# A nanobody against an HxlR-family regulator

The binder covers a largely helical surface of a bacterial HxlR-family transcriptional regulator, where aromatic and aliphatic side chains lie among charged ones. It is a 116-residue nanobody with three binding loops, CDR1 to CDR3.

Target sequence: MTKKDKSAYCPVDYAFQRIGGKYKGRILWYLKDGIMRYGELKRIVEGITPKMLTQTLRELESDELIRRKVYKEVPPRVEYRLSETGKELVPFIDQMRIWGEKQMALD

Starting nanobody: QVQLQESGGGLVQPGGSLRLSCAASGDVSRIIMLGWYRQSPGKQRELVATIMSDGDTNHVYSVKGRFTISRENAKNAWYLQMNSLKPEDTGVYYCHAHLSGLRESWGQGTQVTVSS

Predicted structure:
Amino acid sequence: MTKKDKSAYCPVDYAFQRIGGKYKGRILWYLKDGIMRYGELKRIVEGITPKMLTQTLRELESDELIRRKVYKEVPPRVEYRLSETGKELVPFIDQMRIWGEKQMALD
Amino acid sequence: QVQLQESGGGLVQPGGSLRLSCAASGDVSRIIMLGWYRQSPGKQRELVATIMSDGDTNHVYSVKGRFTISRENAKNAWYLQMNSLKPEDTGVYYCHAHLSGLRESWGQGTQVTVSS
Repeated sequence: MTKKDKSAYCPVDYAFQRIGGKYKGRILWYLKDGIMRYGELKRIVEGITPKMLTQTLRELESDELIRRKVYKEVPPRVEYRLSETGKELVPFIDQMRIWGEKQMALD
Repeated sequence: QVQLQESGGGLVQPGGSLRLSCAASGDVSRIIMLGWYRQSPGKQRELVATIMSDGDTNHVYSVKGRFTISRENAKNAWYLQMNSLKPEDTGVYYCHAHLSGLRESWGQGTQVTVSS
């Protein structure tokens, strides 16, 4: 996987390359309260397909915003949590949620 | 809107049991997942157990086998049965719901103190 081009991007662009799109912010939001399993994320992230969830989790892990942990059980248990870097994004996502609520109330 | 109210906390000796209750009112059909969280002194709030709207449950490792989340369908009420309590289980326990539309609701919390 090619690293994002750091020399060509402003800091805002850098951030959106890592958290932009339909699902990344929502997944990070749900992980703010602790560990979640794949199936829990699939059920709670409205409208996400398994293909999109898997792809999104891979991208978030590749950008070091989440950690994936596999427990050796039968069947295997796979858990996701925020990394320390991912936790730093939670206040910004919360502010976006608050702004969105205000805008939705004006409609 | 969904309103959540906890009850059942208190002071208990190590090895004892408590049952926490969470009563939901309002548009309870919007609840996708209900959870119990706890906040120990000086720590961040952490998940303890969840139950999905279809009844599927999950418990974090530190409470597995000791705590059980359950639902009473007729009363719009959820419970956390806590057995074999340890001093490290001390904290404020919160009921929390994830709702449709990326919304959430929190209860006000109930104190659980495990000490001899």

Numbering runs sequentially along each chain, not by an antibody scheme. Nothing here is measured in a lab: structures and outcomes alike are computed. Each variant changes the nanobody and is compared with the reference, the best design so far.

## CDR2 and CDR3

N58L+E104I replaces CDR2's Asn58, which hydrogen-bonds to target Arg37 and Glu40, and CDR3's Glu104, which forms a salt bridge with target Lys32 near Asp33. Is there any binding penalty?

Prediction: Yes, a penalty. The variant cannot be placed reliably on the target. Neither greasy side chain can make the original polar bonds, so either change could be responsible.

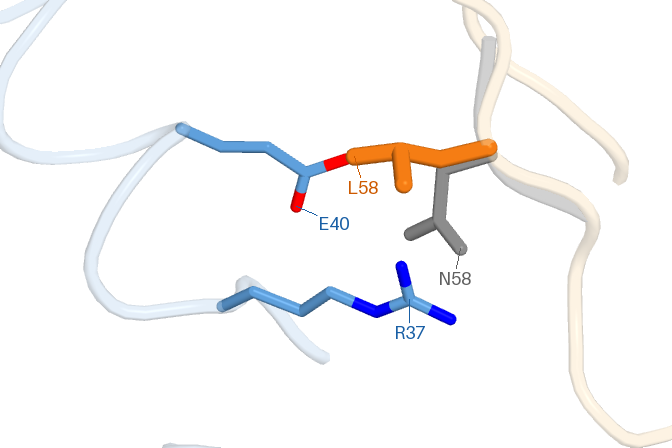
N58L overlaid on the reference pose by target Arg37 and Glu40, with the old side chain gray, the new one orange and target residues blue. Throughout, dashed lines are the polar contacts of just the one model drawn; a bond that most other predictions lack is treated as absent in the text.

M52Q+N58K alters CDR2, where Met52 rests against target Arg43 and Asn58 bonds to target Arg37 and Glu40. Which binds more strongly, variant or reference?

Prediction: Neither; they look equivalent. Gln52 hydrogen-bonds to Arg43, while Lys58 pairs with Glu40 and bonds to the target's Ile35 backbone. The binder's Leu102 backbone gains a bond to target Arg97, but its Thr50 loses one to Glu40. Gains and losses may cancel.

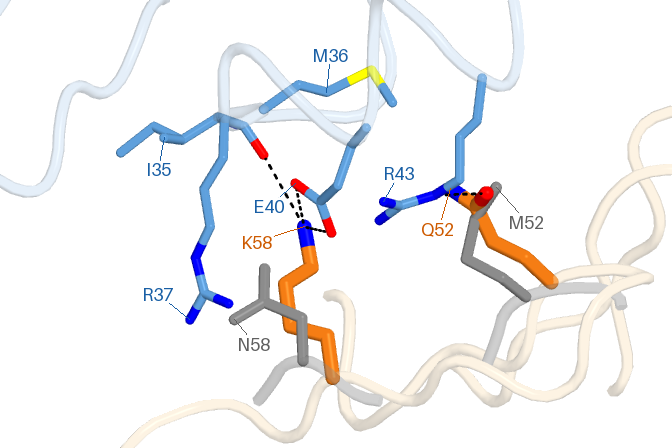
M52Q+N58K with target Ile35, Met36, Arg37, Glu40 and Arg43.

N58L+L102R changes Asn58, the partner of target Arg37 and Glu40, and CDR3's Leu102, which lies against target Arg26, Trp29 and Tyr30. How would you describe the impact on binding?

Prediction: Negative, most likely. No dependable pose emerges. Leu58 again forfeits hydrogen bonds, and Arg102 would bring positive charge toward Arg26, but their effects cannot be separated.

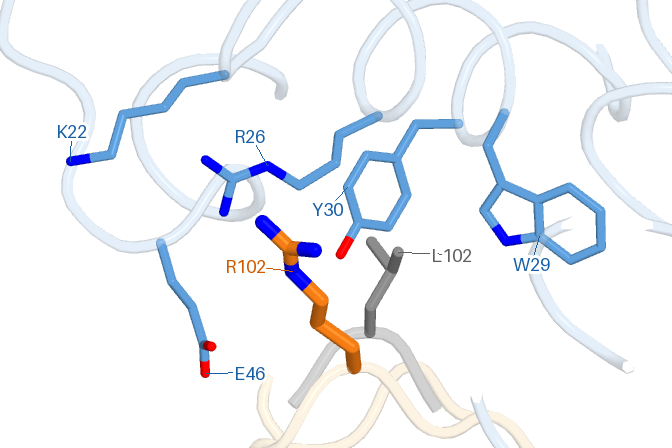
L102R overlaid on the reference pose near target Lys22, Arg26, Trp29, Tyr30 and Glu46.

## Around target Glu40, Arg43 and Ile44

D54N neutralizes CDR2's Asp54, which forms a salt bridge with target Arg43. Does binding pay a price?

Prediction: No, and there is no bonus either. Asn54 only grazes Arg43. The bridge seems dispensable, perhaps because the binder's Asp56 also pairs with that arginine.

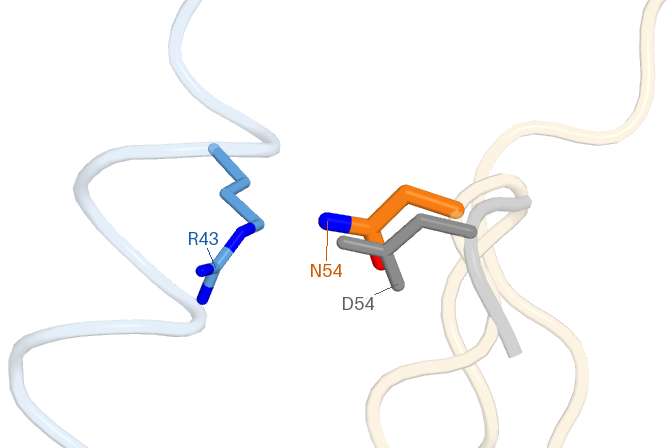
D54N beside target Arg43.

I32F+D54Y puts aromatic rings in place of CDR1's Ile32, which touches target Ile44, and Asp54, the partner of target Arg43. How does the variant rank against the reference?

Prediction: The reference binds more strongly, and the variant's placement is uncertain. Since Asp54's charge appears expendable, bulk at one or both positions is the likelier problem.

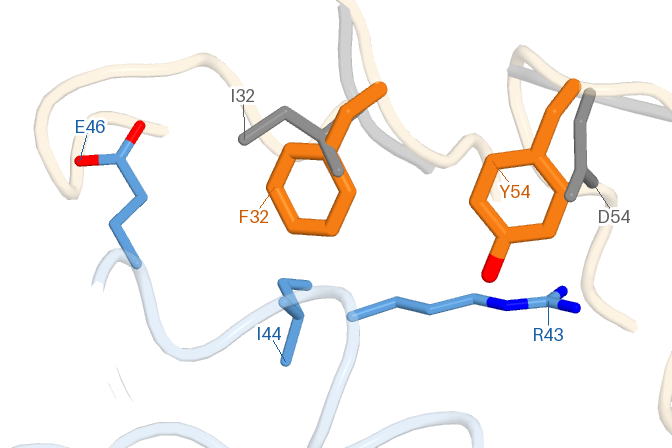
I32F+D54Y overlaid on the reference pose by target Arg43, Ile44 and Glu46.

D56N neutralizes CDR2's Asp56, which lies against target Arg43 and forms a salt bridge with it. What is the impact on binding?

Prediction: Negligible, most likely. Asn56 keeps only marginal contact with Arg43. It seems either aspartate can give up its charge while the other remains.

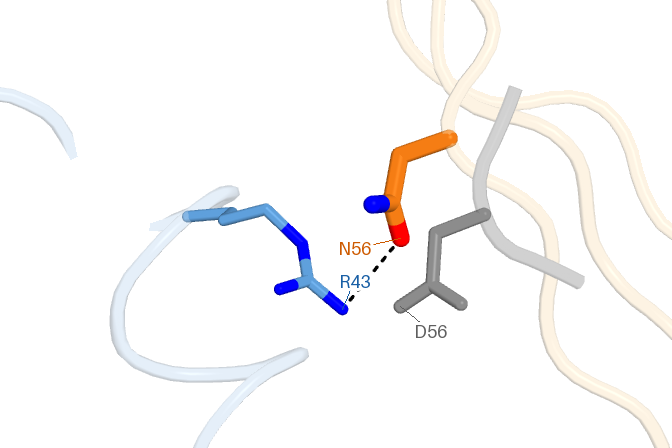
D56N beside target Arg43.

N58D+E104Q adds a charge at Asn58, which bonds to target Arg37 and Glu40, and removes one from Glu104, which pairs with target Lys32. Any binding penalty?

Prediction: Yes, and no convincing pose is found. Asp58 could be repelled by Glu40, while Gln104 cannot form the salt bridge. Either or both may matter.

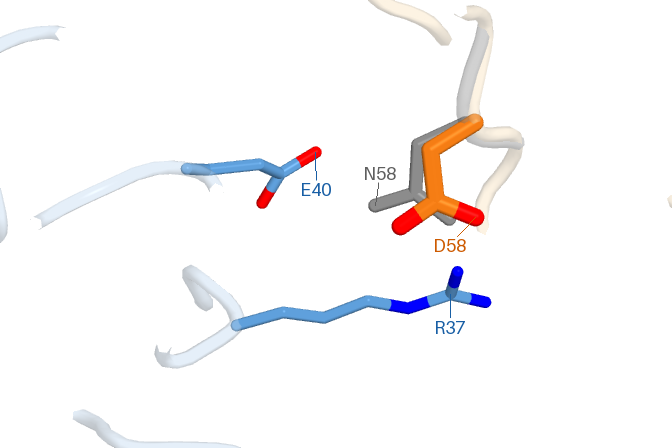
N58D overlaid on the reference pose by target Arg37 and Glu40.

I32G+D54N removes the Ile32 side chain that meets target Ile44 and neutralizes Asp54 opposite target Arg43. Which is the stronger binder, variant or reference?

Prediction: The reference. The variant has no trustworthy pose. D54N alone is neutral, so suspicion falls on Gly32, which offers no side chain to cover Ile44 and may loosen CDR1.

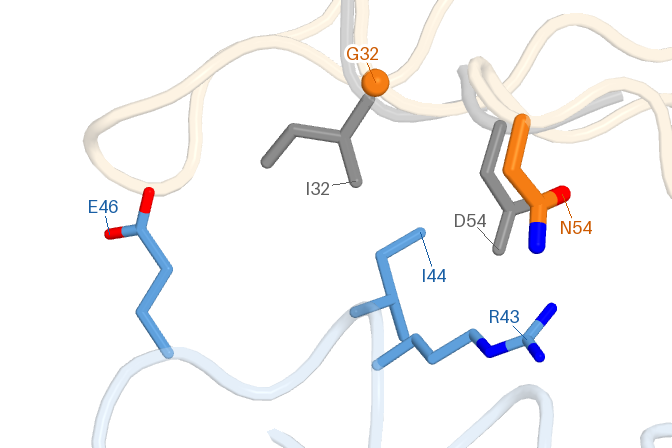
I32G+D54N overlaid on the reference pose by target Arg43, Ile44 and Glu46.

## From target Trp29 and Tyr30 to Met36 and Glu40

L102G strips away the CDR3 leucine that contacts target Arg26, Trp29 and Tyr30. How would you describe its effect on binding?

Prediction: Positive, most likely, and this variant becomes the reference. Gly102 merely brushes target Tyr30 and Glu46, so the contacts do not explain the gain. Leucine may simply be an awkward fit for the loop.

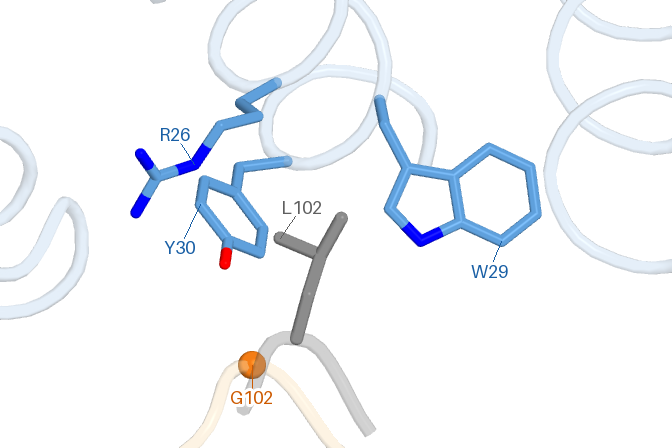
L102G with target Arg26, Trp29 and Tyr30.

M33Y replaces CDR1's Met33, which in this reference touches target Met36 and Glu40. Is there a cost to binding?

Prediction: Yes, a large one, and the variant cannot be positioned with confidence. A flexible methionine can mold itself to this spot, whereas a broad, rigid ring probably crowds it.

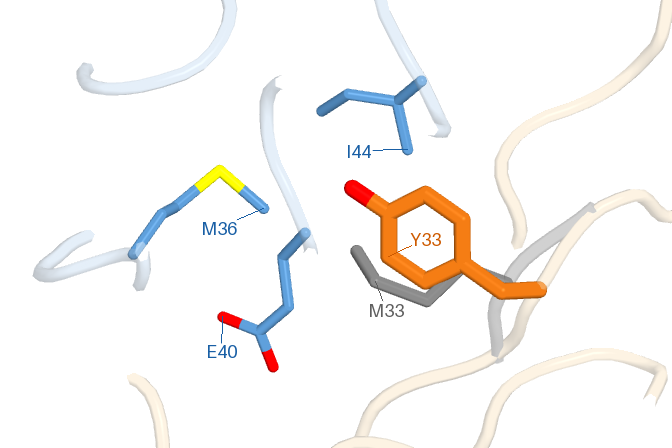
M33Y overlaid on the reference pose by target Met36, Glu40 and Ile44.

G101K+G102M gives side chains to CDR3's Gly101, whose backbone hydrogen-bonds to target Glu46, and Gly102, which skims target Tyr30 and Glu46. Does the variant or the reference bind more strongly?

Prediction: The variant appears stronger and becomes the reference. Met102 nestles against target Arg26, Trp29, Tyr30 and Arg97, while Lys101 makes no lasting contact. The binder's His98 and Glu104 now touch Trp29, and its Arg103 meets target Glu101. CDR1 loses contact with target Glu46 and Glu40. Unbranched methionine may suit the aromatic patch better than leucine, though neither change is tested alone.

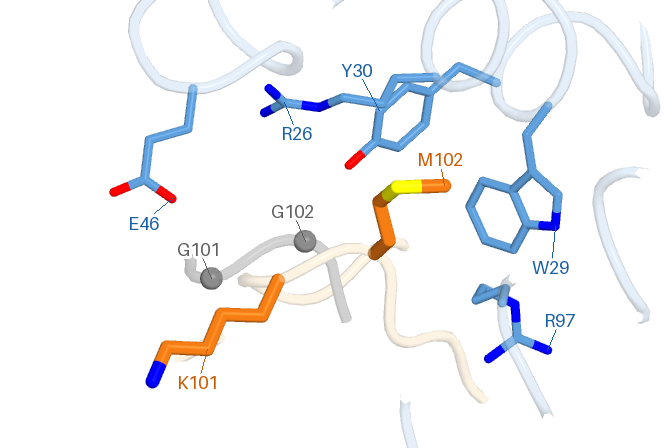
G101K+G102M with target Arg26, Trp29, Tyr30, Glu46 and Arg97.

M52E puts an acid in place of Met52, now lying against target Glu40 and Arg43. What is the impact on binding?

Prediction: Strongly negative, most likely, with no reliable pose. Although Arg43 offers an opposite charge, Glu52 would also sit near Glu40 and the binder's own aspartates. The earlier tolerance of glutamine, alongside N58K, suggests that charge is the trouble.

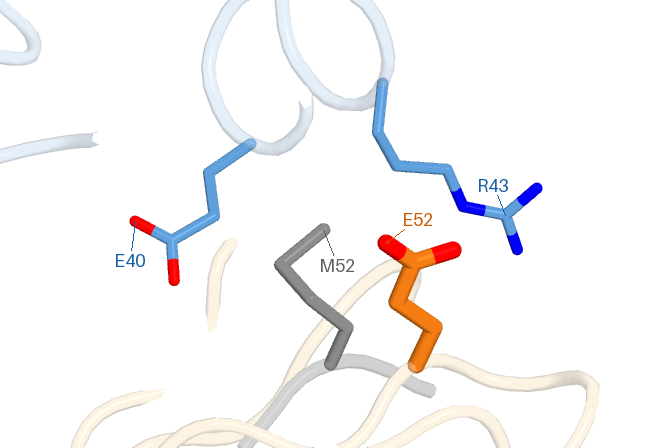
M52E with target Glu40 and Arg43.

I32L+E104Q changes Ile32, in contact with target Ile44, and Glu104, which touches target Trp29 and pairs with Lys32 near Asp33. Is binding penalized?

Prediction: Yes, heavily, and the pose becomes uncertain. Losing the Lys32 salt bridge could outweigh any relief from repulsion by Asp33, but this variant alone cannot rule out Leu32 as the cause.

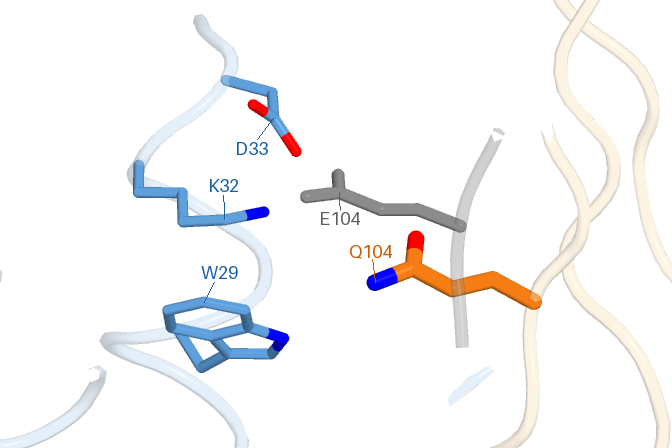
E104Q with target Trp29, Lys32 and Asp33.

## CDR2 and CDR1 along the Glu40–Ile44 helix

T50L replaces CDR2's Thr50, which hydrogen-bonds to target Glu40. How do variant and reference rank for binding?

Prediction: They look equivalent, so Thr50 stays. Leu50 makes only glancing contact with target Ile35 and Glu40. The binder's Asn58 picks up a hydrogen bond to Glu40, which may compensate.

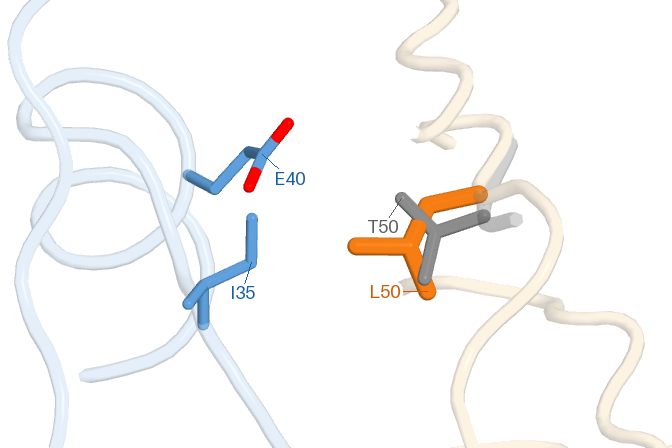
T50L with target Ile35 and Glu40.

D56Y puts a ring in place of Asp56, which now forms salt bridges with target Arg37 and Arg43. How would you describe the impact on binding?

Prediction: Positive, most likely, making this the reference. Tyr56 lies across target Gly39, Glu40 and Arg43. The binder's Met52 also reaches target Ile44, and its Asn58 bonds to Glu40. Glycine leaves room on a helix for a flat ring. Since asparagine here was neutral, added contact surface probably matters more than removing the charge.

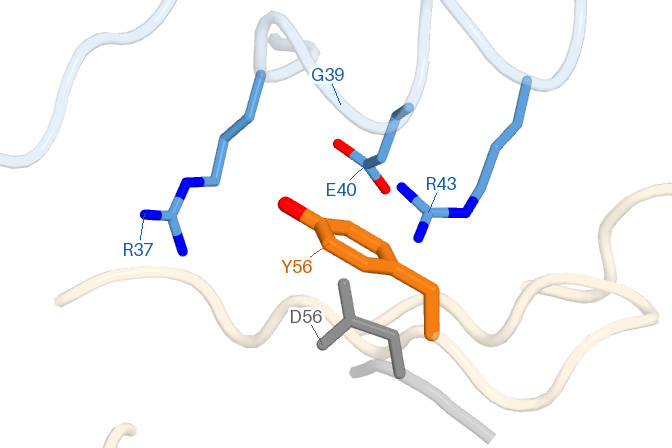
D56Y with target Arg37, Gly39, Glu40 and Arg43.

I32L moves the branch point of Ile32, which rests on target Ile44. Any binding penalty?

Prediction: None, and no bonus either, so Ile32 stays. Leu32 keeps the Ile44 contact and also touches target Glu46. This points to E104Q as the likelier cause of the loss with I32L+E104Q, although the reference has since changed.

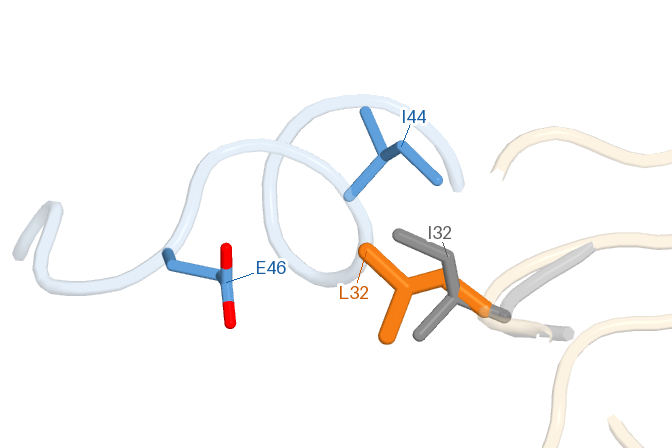
I32L with target Ile44 and Glu46.

D54W puts tryptophan in place of Asp54, still paired with target Arg43. Which binds more strongly, variant or reference?

Prediction: The reference, by a wide margin. The variant finds no credible pose. Asparagine was tolerated here, so bulk is a plausible cause, as it is for I32F+D54Y. With Tyr56 in place, however, the remaining salt bridge may also matter more.

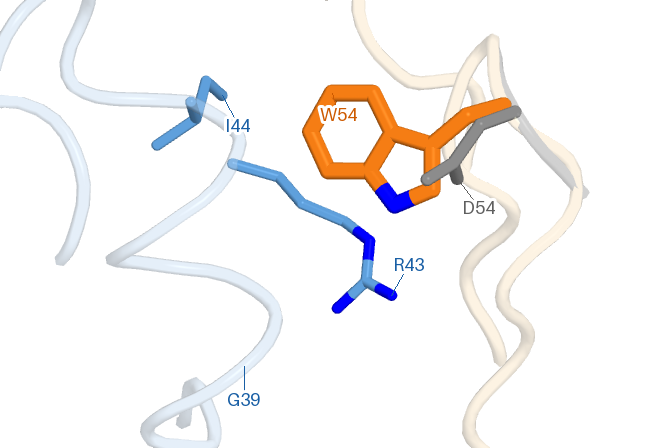
D54W overlaid on the reference pose by target Gly39, Arg43 and Ile44.

## The whole interface

The best design carries D56Y+G101K+L102M relative to the start. It is predicted to bind far better than the starting nanobody, with moderate confidence in the modelled interface.

Final nanobody: QVQLQESGGGLVQPGGSLRLSCAASGDVSRIIMLGWYRQSPGKQRELVATIMSDGYTNHVYSVKGRFTISRENAKNAWYLQMNSLKPEDTGVYYCHAHLSKMRESWGQGTQVTVSS

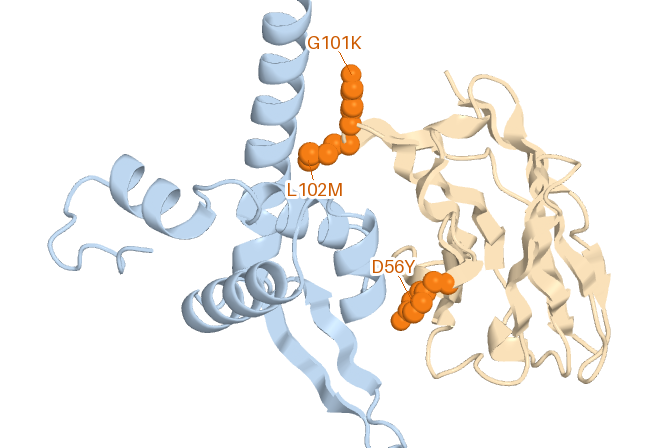
The final complex, with the target pale blue, the binder pale orange and side chains that differ from the start as orange spheres.

Along the target helix bearing Gly39, Glu40, Arg43 and Ile44, the predictions favor close, well-fitted cover: tyrosine at binder position 56, isoleucine or leucine at 32, methionine at 33 and an uncharged residue at 52. Position 54 appears to need a small polar side chain. Position 58 suits a hydrogen-bond donor for Glu40, such as asparagine, while 50 accepts threonine or leucine.

At target Trp29 and Tyr30, they favor methionine at binder position 102, tested together with Lys101 and flanked by His98 and Glu104. Glu104 looks worth keeping opposite target Lys32, since every variant replacing it fares worse, though always with another change present.

The predictions argue against tyrosine at 33, tryptophan at 54, glutamate at 52 and probably glycine at 32. Phenylalanine at 32, tyrosine at 54, leucine or aspartate at 58 and arginine at 102 are also suspect, but only from paired changes.